Client: What are we starting from, and how does the binder sit?

Consultant: The target is an archaeal protein containing a putative MazG NTP pyrophosphohydrolase catalytic core domain. Every structure and binding effect discussed here is predicted by computation, not measured.

Client: These are the sequences.

Target: MPTFEEAKRKVAELVVAKGFGNTAREIPNKLLFAFVELGEAGDSWKKGKPRGETIEELIDVIFYVLDASRLIDPTANLDEVFEKKLAKNLTRPPRYGEAFREKLGSWSPRRRSRRLPRAPSSRPAGIRG

Starting binder: DDDLSLDDFFDAIDEIDDDDSLSLAEKFRRLLDLAREYERKLEEKRAKGDDSDDDEEEFLRFYVKQFRKMIKILLKMVEELEKKAQ

Backbone model:
Amino acid sequence: MPTFEEAKRKVAELVVAKGFGNTAREIPNKLLFAFVELGEAGDSWKKGKPRGETIEELIDVIFYVLDASRLIDPTANLDEVFEKKLAKNLTRPPRYGEAFREKLGSWSPRRRSRRLPRAPSSRPAGIRG
Amino acid sequence: DDDLSLDDFFDAIDEIDDDDSLSLAEKFRRLLDLAREYERKLEEKRAKGDDSDDDEEEFLRFYVKQFRKMIKILLKMVEELEKKAQ
């Protein structure tokens, strides 16, 4: 199983071998084509194409994201960044289970952070959809 | 007749990107124009009363709109990079 760093290195090797853009000036192009591939994935899903095809388009998104990440900061260890981000996200309360720690403590504030999901600013609409 | 599809939109993007005579900024300006043209044509189609189209056209309208918003941001980034190179 490749790590994020291994995948990033393999993508970098492909970029060099094919003469693709390989400097920080190309970061906007990598971001653009990540979005293009995401659109292709959404389109294939909507059209009911084989699931493997949609997944391949999502892999293309990952290729561009890995390459953009490399160009943004070549010294970053993406596996370490991933693990730090995962650990941080796991400390957030569940959206519909905000009292997930009620067994551990008798009383806690609603949240110790103001990162409560802003789920609804859905306005009462004049149009029922 | 007016064949508006994401496949055609993606093909047009590829054609612009493949044009080696264009700078990155020129490519992004062309992509912005492409997105605006697709939005205009989709609005003309809706104005003709064919807005009962299926979910595929709804995704096309959504995607092209988001693409235009994103390319505007990316174009500003590229233009700033060009200014720093002067």

Consultant: The binder has three helices and lies along a helical stretch of the target. Its third helix supplies most of the contacts: Tyr63, Phe67, Met70 and Leu74 cover a hydrophobic strip formed by target Pro28, Leu31, Leu32 and Phe35, while Asp55, Glu56 and Phe59 face a charged patch at target Asp43, Lys46 and Lys47. From the first helix, Phe10 lies over target Val36, Gly39 and Glu40. All mutations are in the binder, and each design is compared with the reference, the best design up to that point.

Client: What happens with tryptophan in place of both Phe67 and Met77?

Consultant: Computed binding goes down sharply, and no reliable pose emerges. Phe67 normally rests against target Leu32 and Phe35, and Met77 against target Pro28. The bulky indole rings may not fit, though either could be responsible.

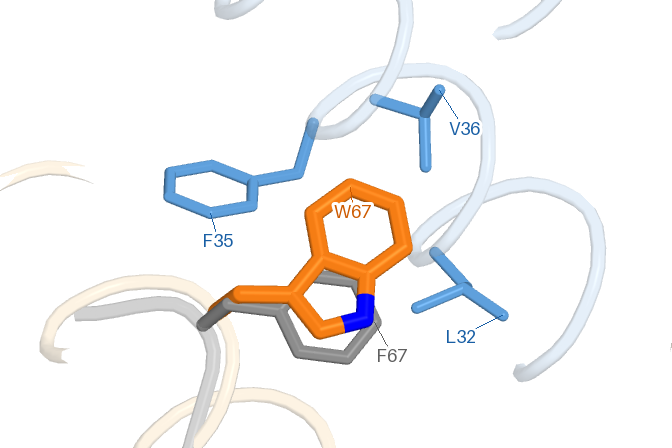
Tryptophan (orange) in place of Phe67 (gray), overlaid on the earlier pose, with target Leu32, Phe35 and Val36 (blue). In every panel, a dashed line is a polar contact in that particular model; some don't hold up in repeat predictions, and the text doesn't count them.

Client: And glutamate in place of Asp55, glutamine in place of Glu56 and methionine in place of Leu74?

Consultant: That design ranks worse. Glu55 keeps the salt bridge to target Lys46 but fits less closely against it, while Gln56 gives up a negative charge beside target Lys47. Met74 meets the same partners as leucine. Weaker pairing with the lysines is a possible cause.

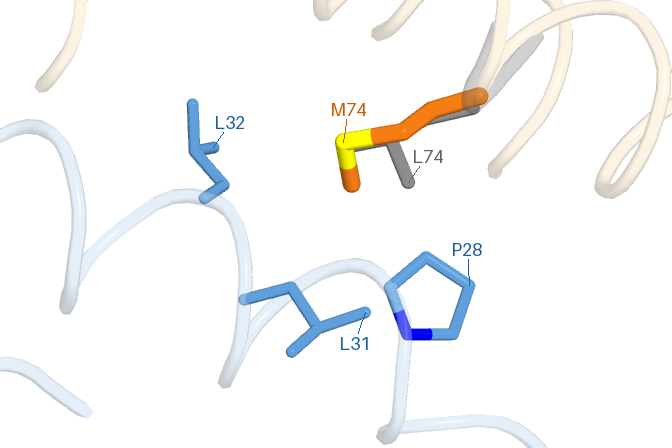
Methionine in place of Leu74, superimposed near target Pro28, Leu31 and Leu32.

Client: What about methionine in place of Asp17, tyrosine in place of Glu56 and tryptophan in place of Phe59?

Consultant: Computed binding goes up greatly, making this the reference. Met17 replaces a charge beside target Phe33 with a nonpolar chain that also reaches target Leu32. Tyr56 hydrogen-bonds to target Asp43 and lies against Lys46 and Lys47, while Trp59 extends the old contact with target Gly42 and Asp43 to Lys46. Lysine's long hydrocarbon stem is a good surface for aromatic rings, which may explain part of the gain.

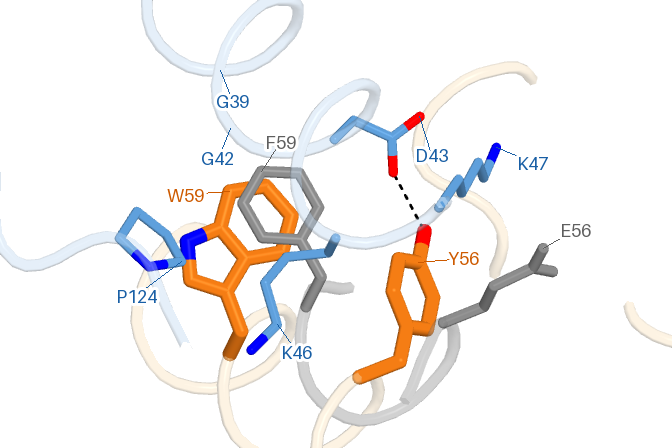
Tryptophan in place of Phe59 and tyrosine in place of Glu56, with target Gly42, Asp43, Lys46 and Lys47.

Client: How about lysine in place of Phe10, threonine in place of Phe28 and phenylalanine in place of Ile71?

Consultant: It scores far below the reference, with no dependable placement on the target. The design loses the ring over target Val36 and Gly39 and the ring against target Pro28 and Leu32, and adds bulk where Ile71 only grazes that leucine. Lost hydrophobic cover is a plausible explanation.

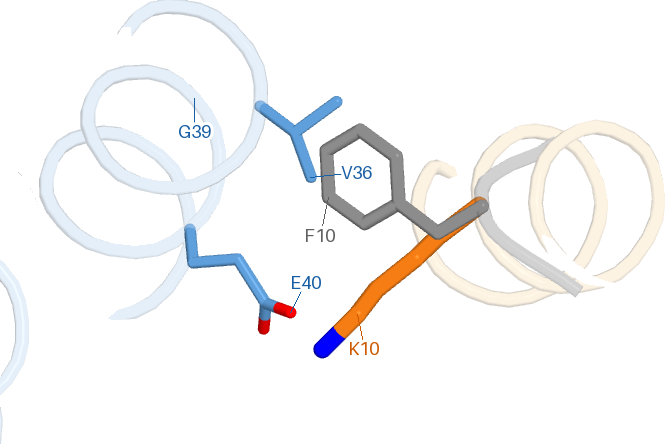
Lysine in place of Phe10, overlaid on the earlier pose beside target Val36, Gly39 and Glu40.

Client: Suppose we put proline in place of Leu6 and tryptophan in place of Tyr56?

Consultant: This is expected to reduce affinity greatly. Trp56 retains contact with target Lys46 but loses Lys47 and the hydrogen bond to Asp43, and the binder's Asp55 salt bridge disappears. Pro6 still touches target Asp43, though proline could disturb the first helix.

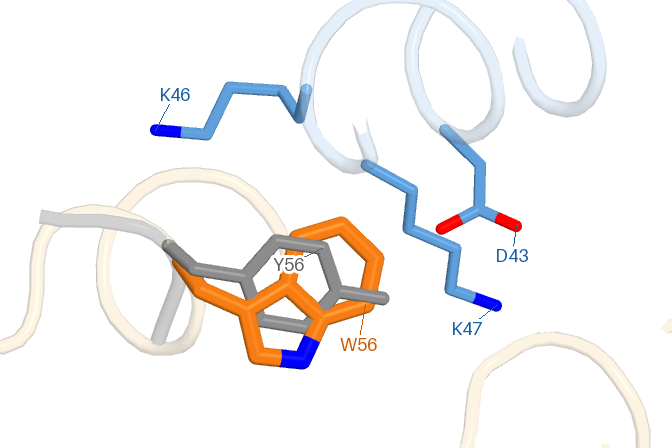
Tryptophan in place of Tyr56, superimposed near target Asp43, Lys46 and Lys47.

Client: What if we go back to aspartate in place of Met17 and phenylalanine in place of Trp59?

Consultant: The design ranks worse. Asp17 no longer reaches target Leu32, Phe59 misses target Asp43, and the binder's Tyr56 loses contact with target Lys46. Tyr56 therefore does not deliver the whole earlier gain; Met17, Trp59 or both contribute.

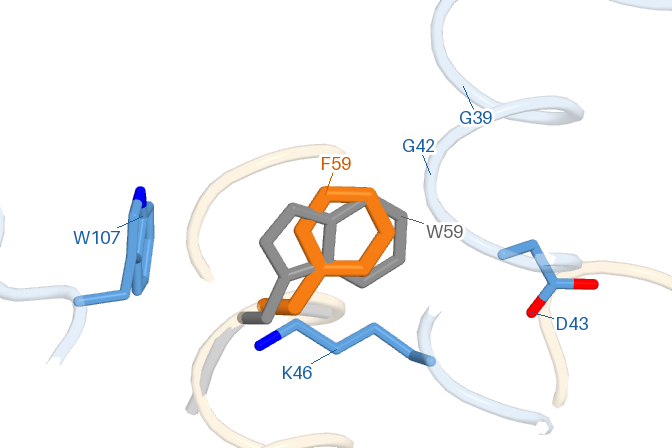
Phenylalanine in place of Trp59, superimposed near target Gly42, Asp43 and Lys46.

Client: And alanine in place of Leu6, tyrosine in place of Phe10 and proline in place of Lys72?

Consultant: Computed binding goes down. Ala6 hardly reaches target Asp43, and Tyr10 trades contact with target Val36 for a hydrogen bond to the Gly39 backbone. Position 72 has no lasting target contact either way, but a proline there could kink the main binding helix.

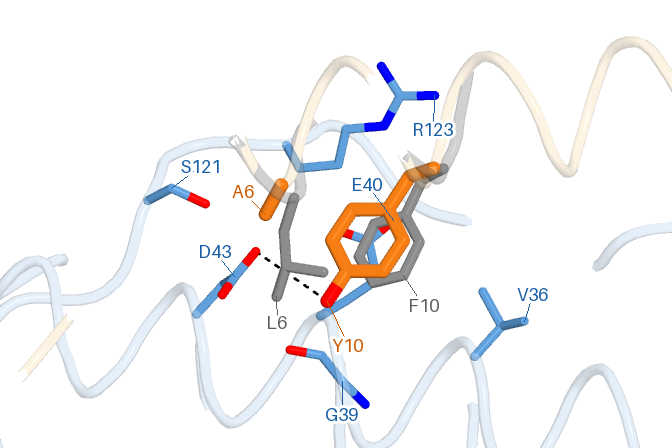
Tyrosine in place of Phe10 and alanine in place of Leu6, superimposed near target Val36, Gly39, Glu40 and Asp43.

Client: What do lysine in place of the binder's Arg46 and phenylalanine in place of Met70 do?

Consultant: They are expected to enhance affinity, and both enter the reference. Met70 only brushes target Phe35, whereas Phe70 sits against it and target Leu31. Filling out this hydrophobic strip is the likelier cause, since binder position 46 stays off the interface, but the mutations are not tested separately.

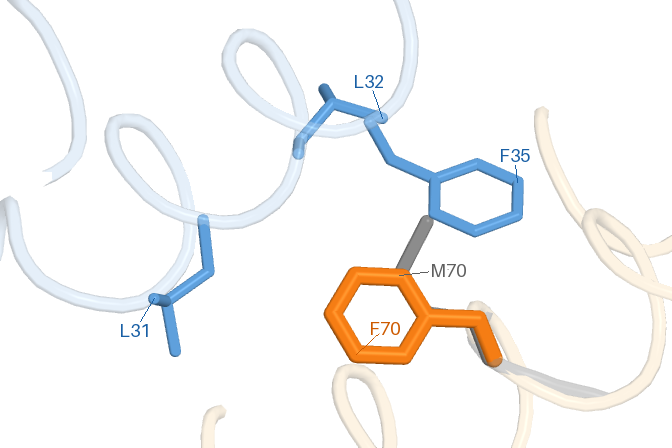
Phenylalanine in place of Met70, with target Leu31, Leu32 and Phe35.

Client: How about glutamate in place of Asp3 and tyrosine in place of Phe28?

Consultant: Computed binding is essentially unchanged, so the reference stays. Tyr28 keeps the ring against target Pro28 and Leu32, adding hydrogen bonds to target Asn29 and the Pro28 backbone. These may only repay the cost of taking a hydroxyl out of water. Position 3, in a loop, makes no persistent contact.

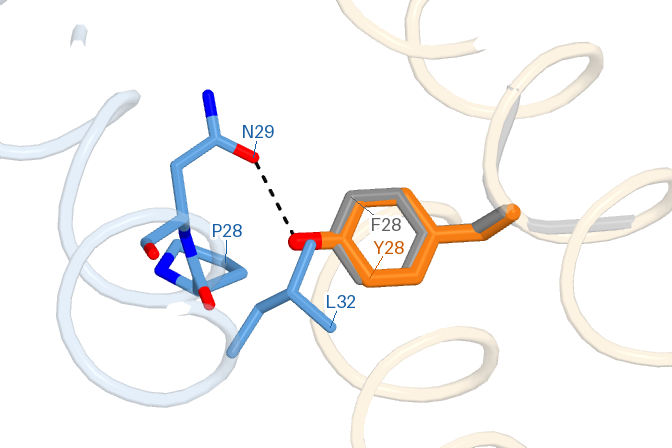
Tyrosine in place of Phe28, superimposed near target Pro28, Asn29 and Leu32.

Client: What about leucine in place of Asp7, valine in place of Phe28, histidine in place of Tyr63 and alanine in place of Phe67?

Consultant: That ranks far worse and yields no trustworthy pose. Leu7 removes a like charge near target Asp43, but the other mutations shrink the rings covering target Pro28, Leu32 and Phe35, including Tyr63, which hydrogen-bonds to the Phe35 backbone. Those losses probably outweigh any electrostatic relief.

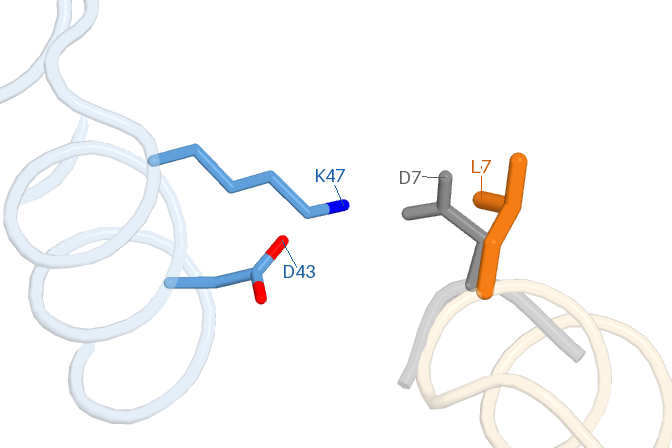
Leucine in place of Asp7, overlaid on the earlier pose beside target Asp43 and Lys47.

Client: And asparagine in place of Trp59 with tryptophan in place of Met77?

Consultant: Computed binding goes down steeply, and the binder shifts. Where Trp59 spans target Gly39, Gly42, Asp43 and Lys46, Asn59 merely grazes the lysine. The binder's Asp55 salt bridge and Tyr56 hydrogen bond also vanish. Trp77 adds target Ile27 and Leu31 to its Pro28 contact, without rescuing the design.

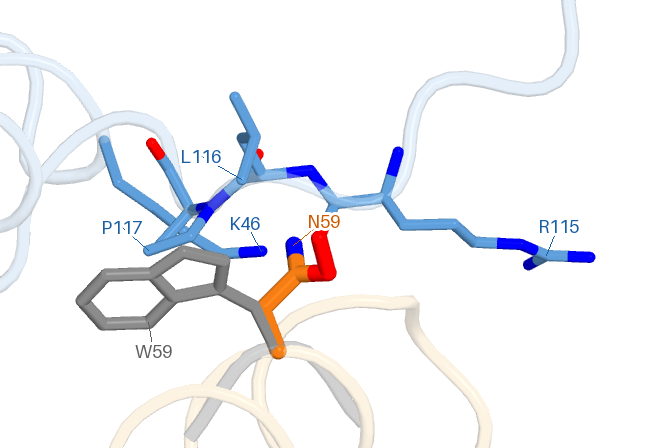
Asparagine in place of Trp59, superimposed near target Lys46, Arg115 and Leu116.

Client: What follows from methionine in place of Phe28, histidine in place of Phe67 and arginine in place of Met77?

Consultant: The design scores well below the reference. Met28 only skims target Pro28 and Leu32, His67 leaves that leucine for Val36 while keeping Phe35, and Arg77 loses hold of the proline. Together they appear to uncover the hydrophobic strip.

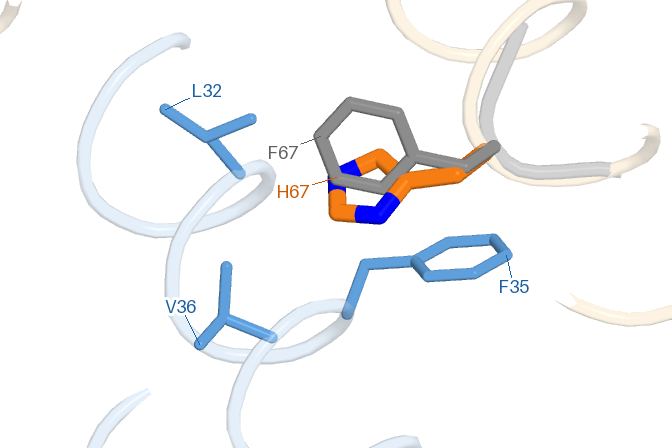
Histidine in place of Phe67, superimposed near target Leu32, Phe35 and Val36.

Client: How about glutamate in place of Tyr56, serine in place of Trp59, glycine in place of Phe70 and isoleucine in place of Leu74?

Consultant: A large drop in affinity is predicted, and the binder cannot be placed with confidence. The rings around target Asp43 and Lys46 are gone, as is the one against target Leu31 and Phe35. Glycine may also loosen the helix, so Ile74's effect cannot be picked out.

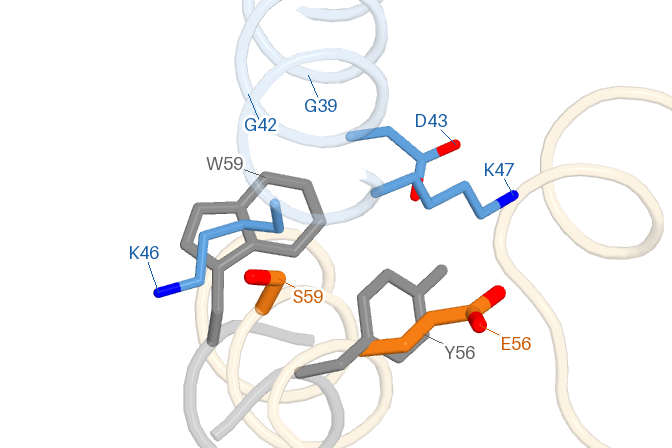
Serine in place of Trp59 and glutamate in place of Tyr56, overlaid on the earlier pose beside target Asp43, Lys46 and Lys47.

Client: And serine in place of Met17 with phenylalanine in place of Tyr56?

Consultant: This ranks much worse. Ser17 touches target Phe33 but falls short of Leu32. Phe56 still lies against target Lys46 and Lys47, yet has no hydroxyl to bond with Asp43. That suggests a ring alone is insufficient, although the serine may share the blame.

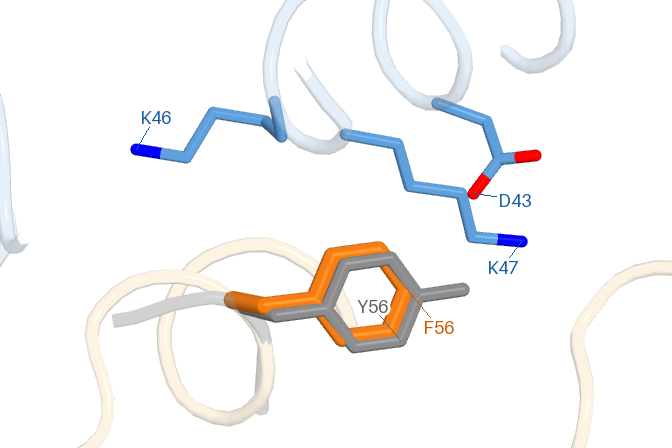
Phenylalanine in place of Tyr56, superimposed near target Asp43, Lys46 and Lys47.

Client: What about isoleucine in place of both Phe10 and Met17?

Consultant: It scores about level with the reference, which is retained. Ile10 keeps target Val36 and Glu40, exchanging Gly39 for Arg123, and Ile17 matches methionine's contacts with target Leu32 and Phe33. Both positions seem to accept this branched hydrophobic side chain.

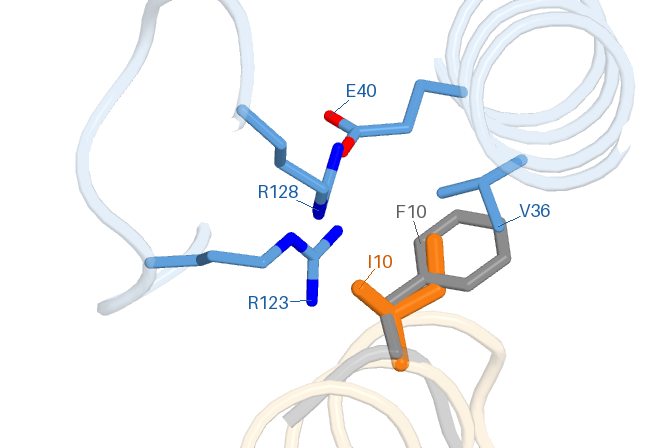
Isoleucine in place of Phe10, superimposed near target Val36, Glu40 and Arg123.

Client: And tyrosine in place of Asp7, aspartate in place of Leu24, tyrosine in place of Phe28 and leucine in place of Glu57?

Consultant: Computed binding goes up, and this becomes the reference. Tyr7 removes the negative charge near target Asp43 and touches target Ser122. Asp24 turns a glancing contact with target Arg25 into a salt bridge. Tyr28 again hydrogen-bonds to target Pro28 and Asn29, while Leu57 makes no stable contact. Since the earlier Tyr28 design is neutral, better charge matching is a reasonable but unproven explanation.

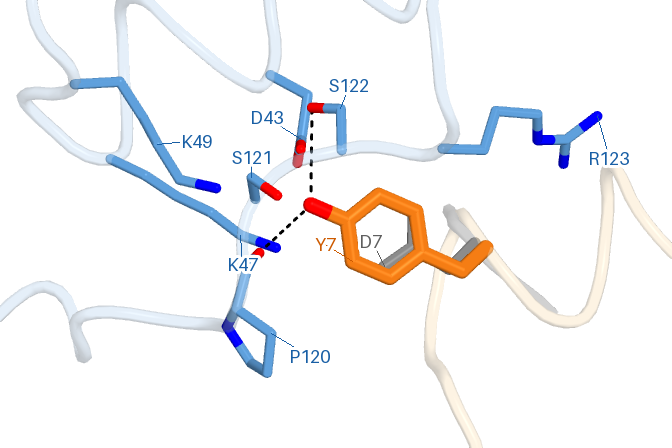
Tyrosine in place of Asp7, superimposed near target Asp43, Lys47 and Ser122.

Client: What happens with histidine in place of Trp59, isoleucine in place of Leu74 and phenylalanine in place of Met77?

Consultant: The design scores far below the reference. Of tryptophan's broad footprint, His59 keeps only target Gly42. Ile74 loses target Leu31 and Leu32, and Phe77 also loses Leu31, leaving both on Pro28 alone. Coverage thins at both ends of the helix, which probably explains the drop.

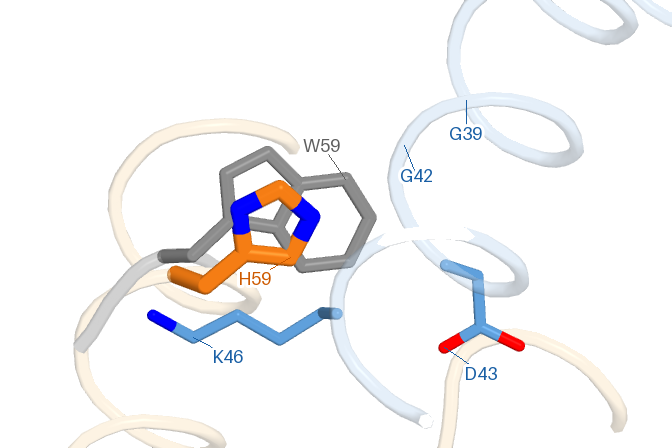
Histidine in place of Trp59, with target Gly39, Gly42, Asp43 and Lys46.

Client: How about methionine in place of Phe10, glutamine in place of Tyr56 and histidine in place of Met77?

Consultant: These are expected to reduce affinity substantially, and the pose moves. Met10 holds only target Val36, Gln56 holds only target Lys47, and His77 comes away from target Pro28 and Leu31. The binder's Asp24 salt bridge breaks too, suggesting a disturbance across the interface.

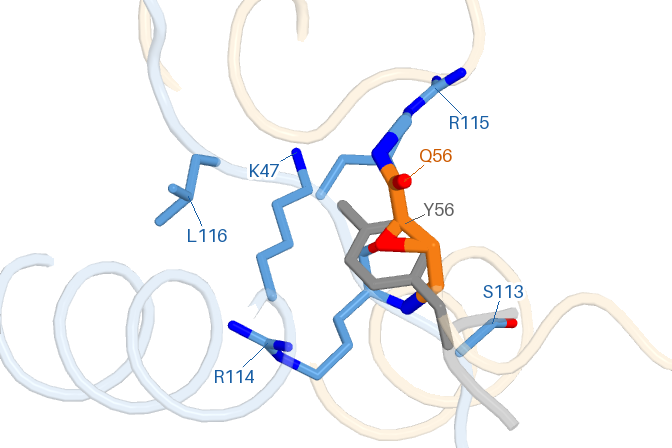
Glutamine in place of Tyr56, superimposed near target Lys47, Arg114 and Arg115.

Client: And valine in place of Leu6, tyrosine in place of Phe67 and serine in place of Val78?

Consultant: It ranks worse. Val6 still meets target Asp43, but Tyr67 loses target Val36 while keeping Leu32 and Phe35, and Ser78 scarcely reaches target Pro28. The new hydroxyls may be poorly suited to these nonpolar surroundings.

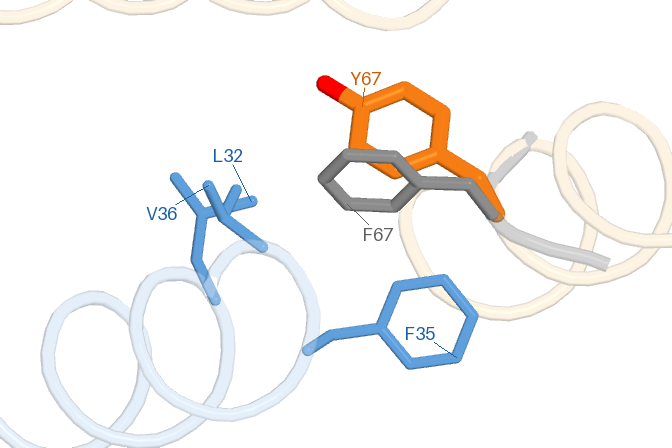
Tyrosine in place of Phe67, with target Leu32, Phe35 and Val36.

Client: Which design comes out best overall?

Consultant: The one carrying Tyr7, Met17, Asp24, Tyr28, Lys46, Tyr56, Leu57, Trp59 and Phe70. It ranks far better than the start, with a confidently predicted interface in which the binder's unchanged Asp14 also forms salt bridges to target Arg123 and Arg128.

Final binder: DDDLSLYDFFDAIDEIMDDDSLSDAEKYRRLLDLAREYERKLEEKKAKGDDSDDDYLEWLRFYVKQFRKFIKILLKMVEELEKKAQ

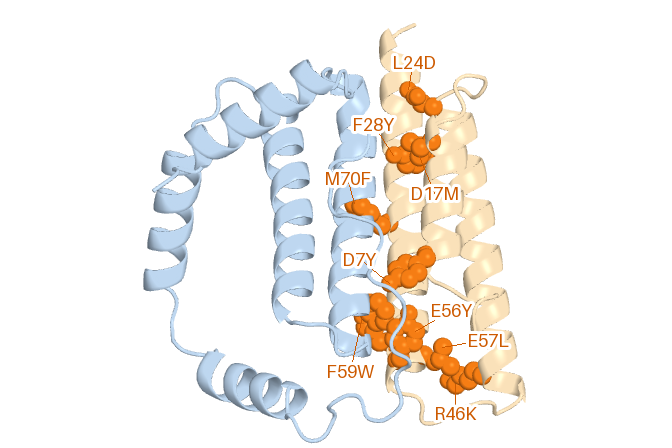
The whole final complex, with the target pale blue, the binder pale orange and the side chains that differ from the start as orange spheres.

Client: So what does this target want from a binder?

Consultant: The predictions favor continuous hydrophobic cover from target Pro28 to Val36. On the binder, that means phenylalanine at 67 and 70, Tyr63, either phenylalanine or tyrosine at 28, and Leu74, Met77 and Val78, with phenylalanine or isoleucine at 10 and methionine or isoleucine at 17. At the charged end, they favor Trp59 lying over the target's glycines and Tyr56 bonding to target Asp43 beside the lysines. Around the edge, they favor binder Asp24 facing target Arg25, Asp55 facing target Lys46, and an uncharged tyrosine at 7.

Most mutations come in groups, so individual roles remain inferences. Still, the predictions argue against shrinking the interface rings, putting polar side chains on the hydrophobic strip, or introducing proline or glycine into the helices. Extra bulk is no general answer either: designs with tryptophan at 56, 67 or 77 all rank far worse.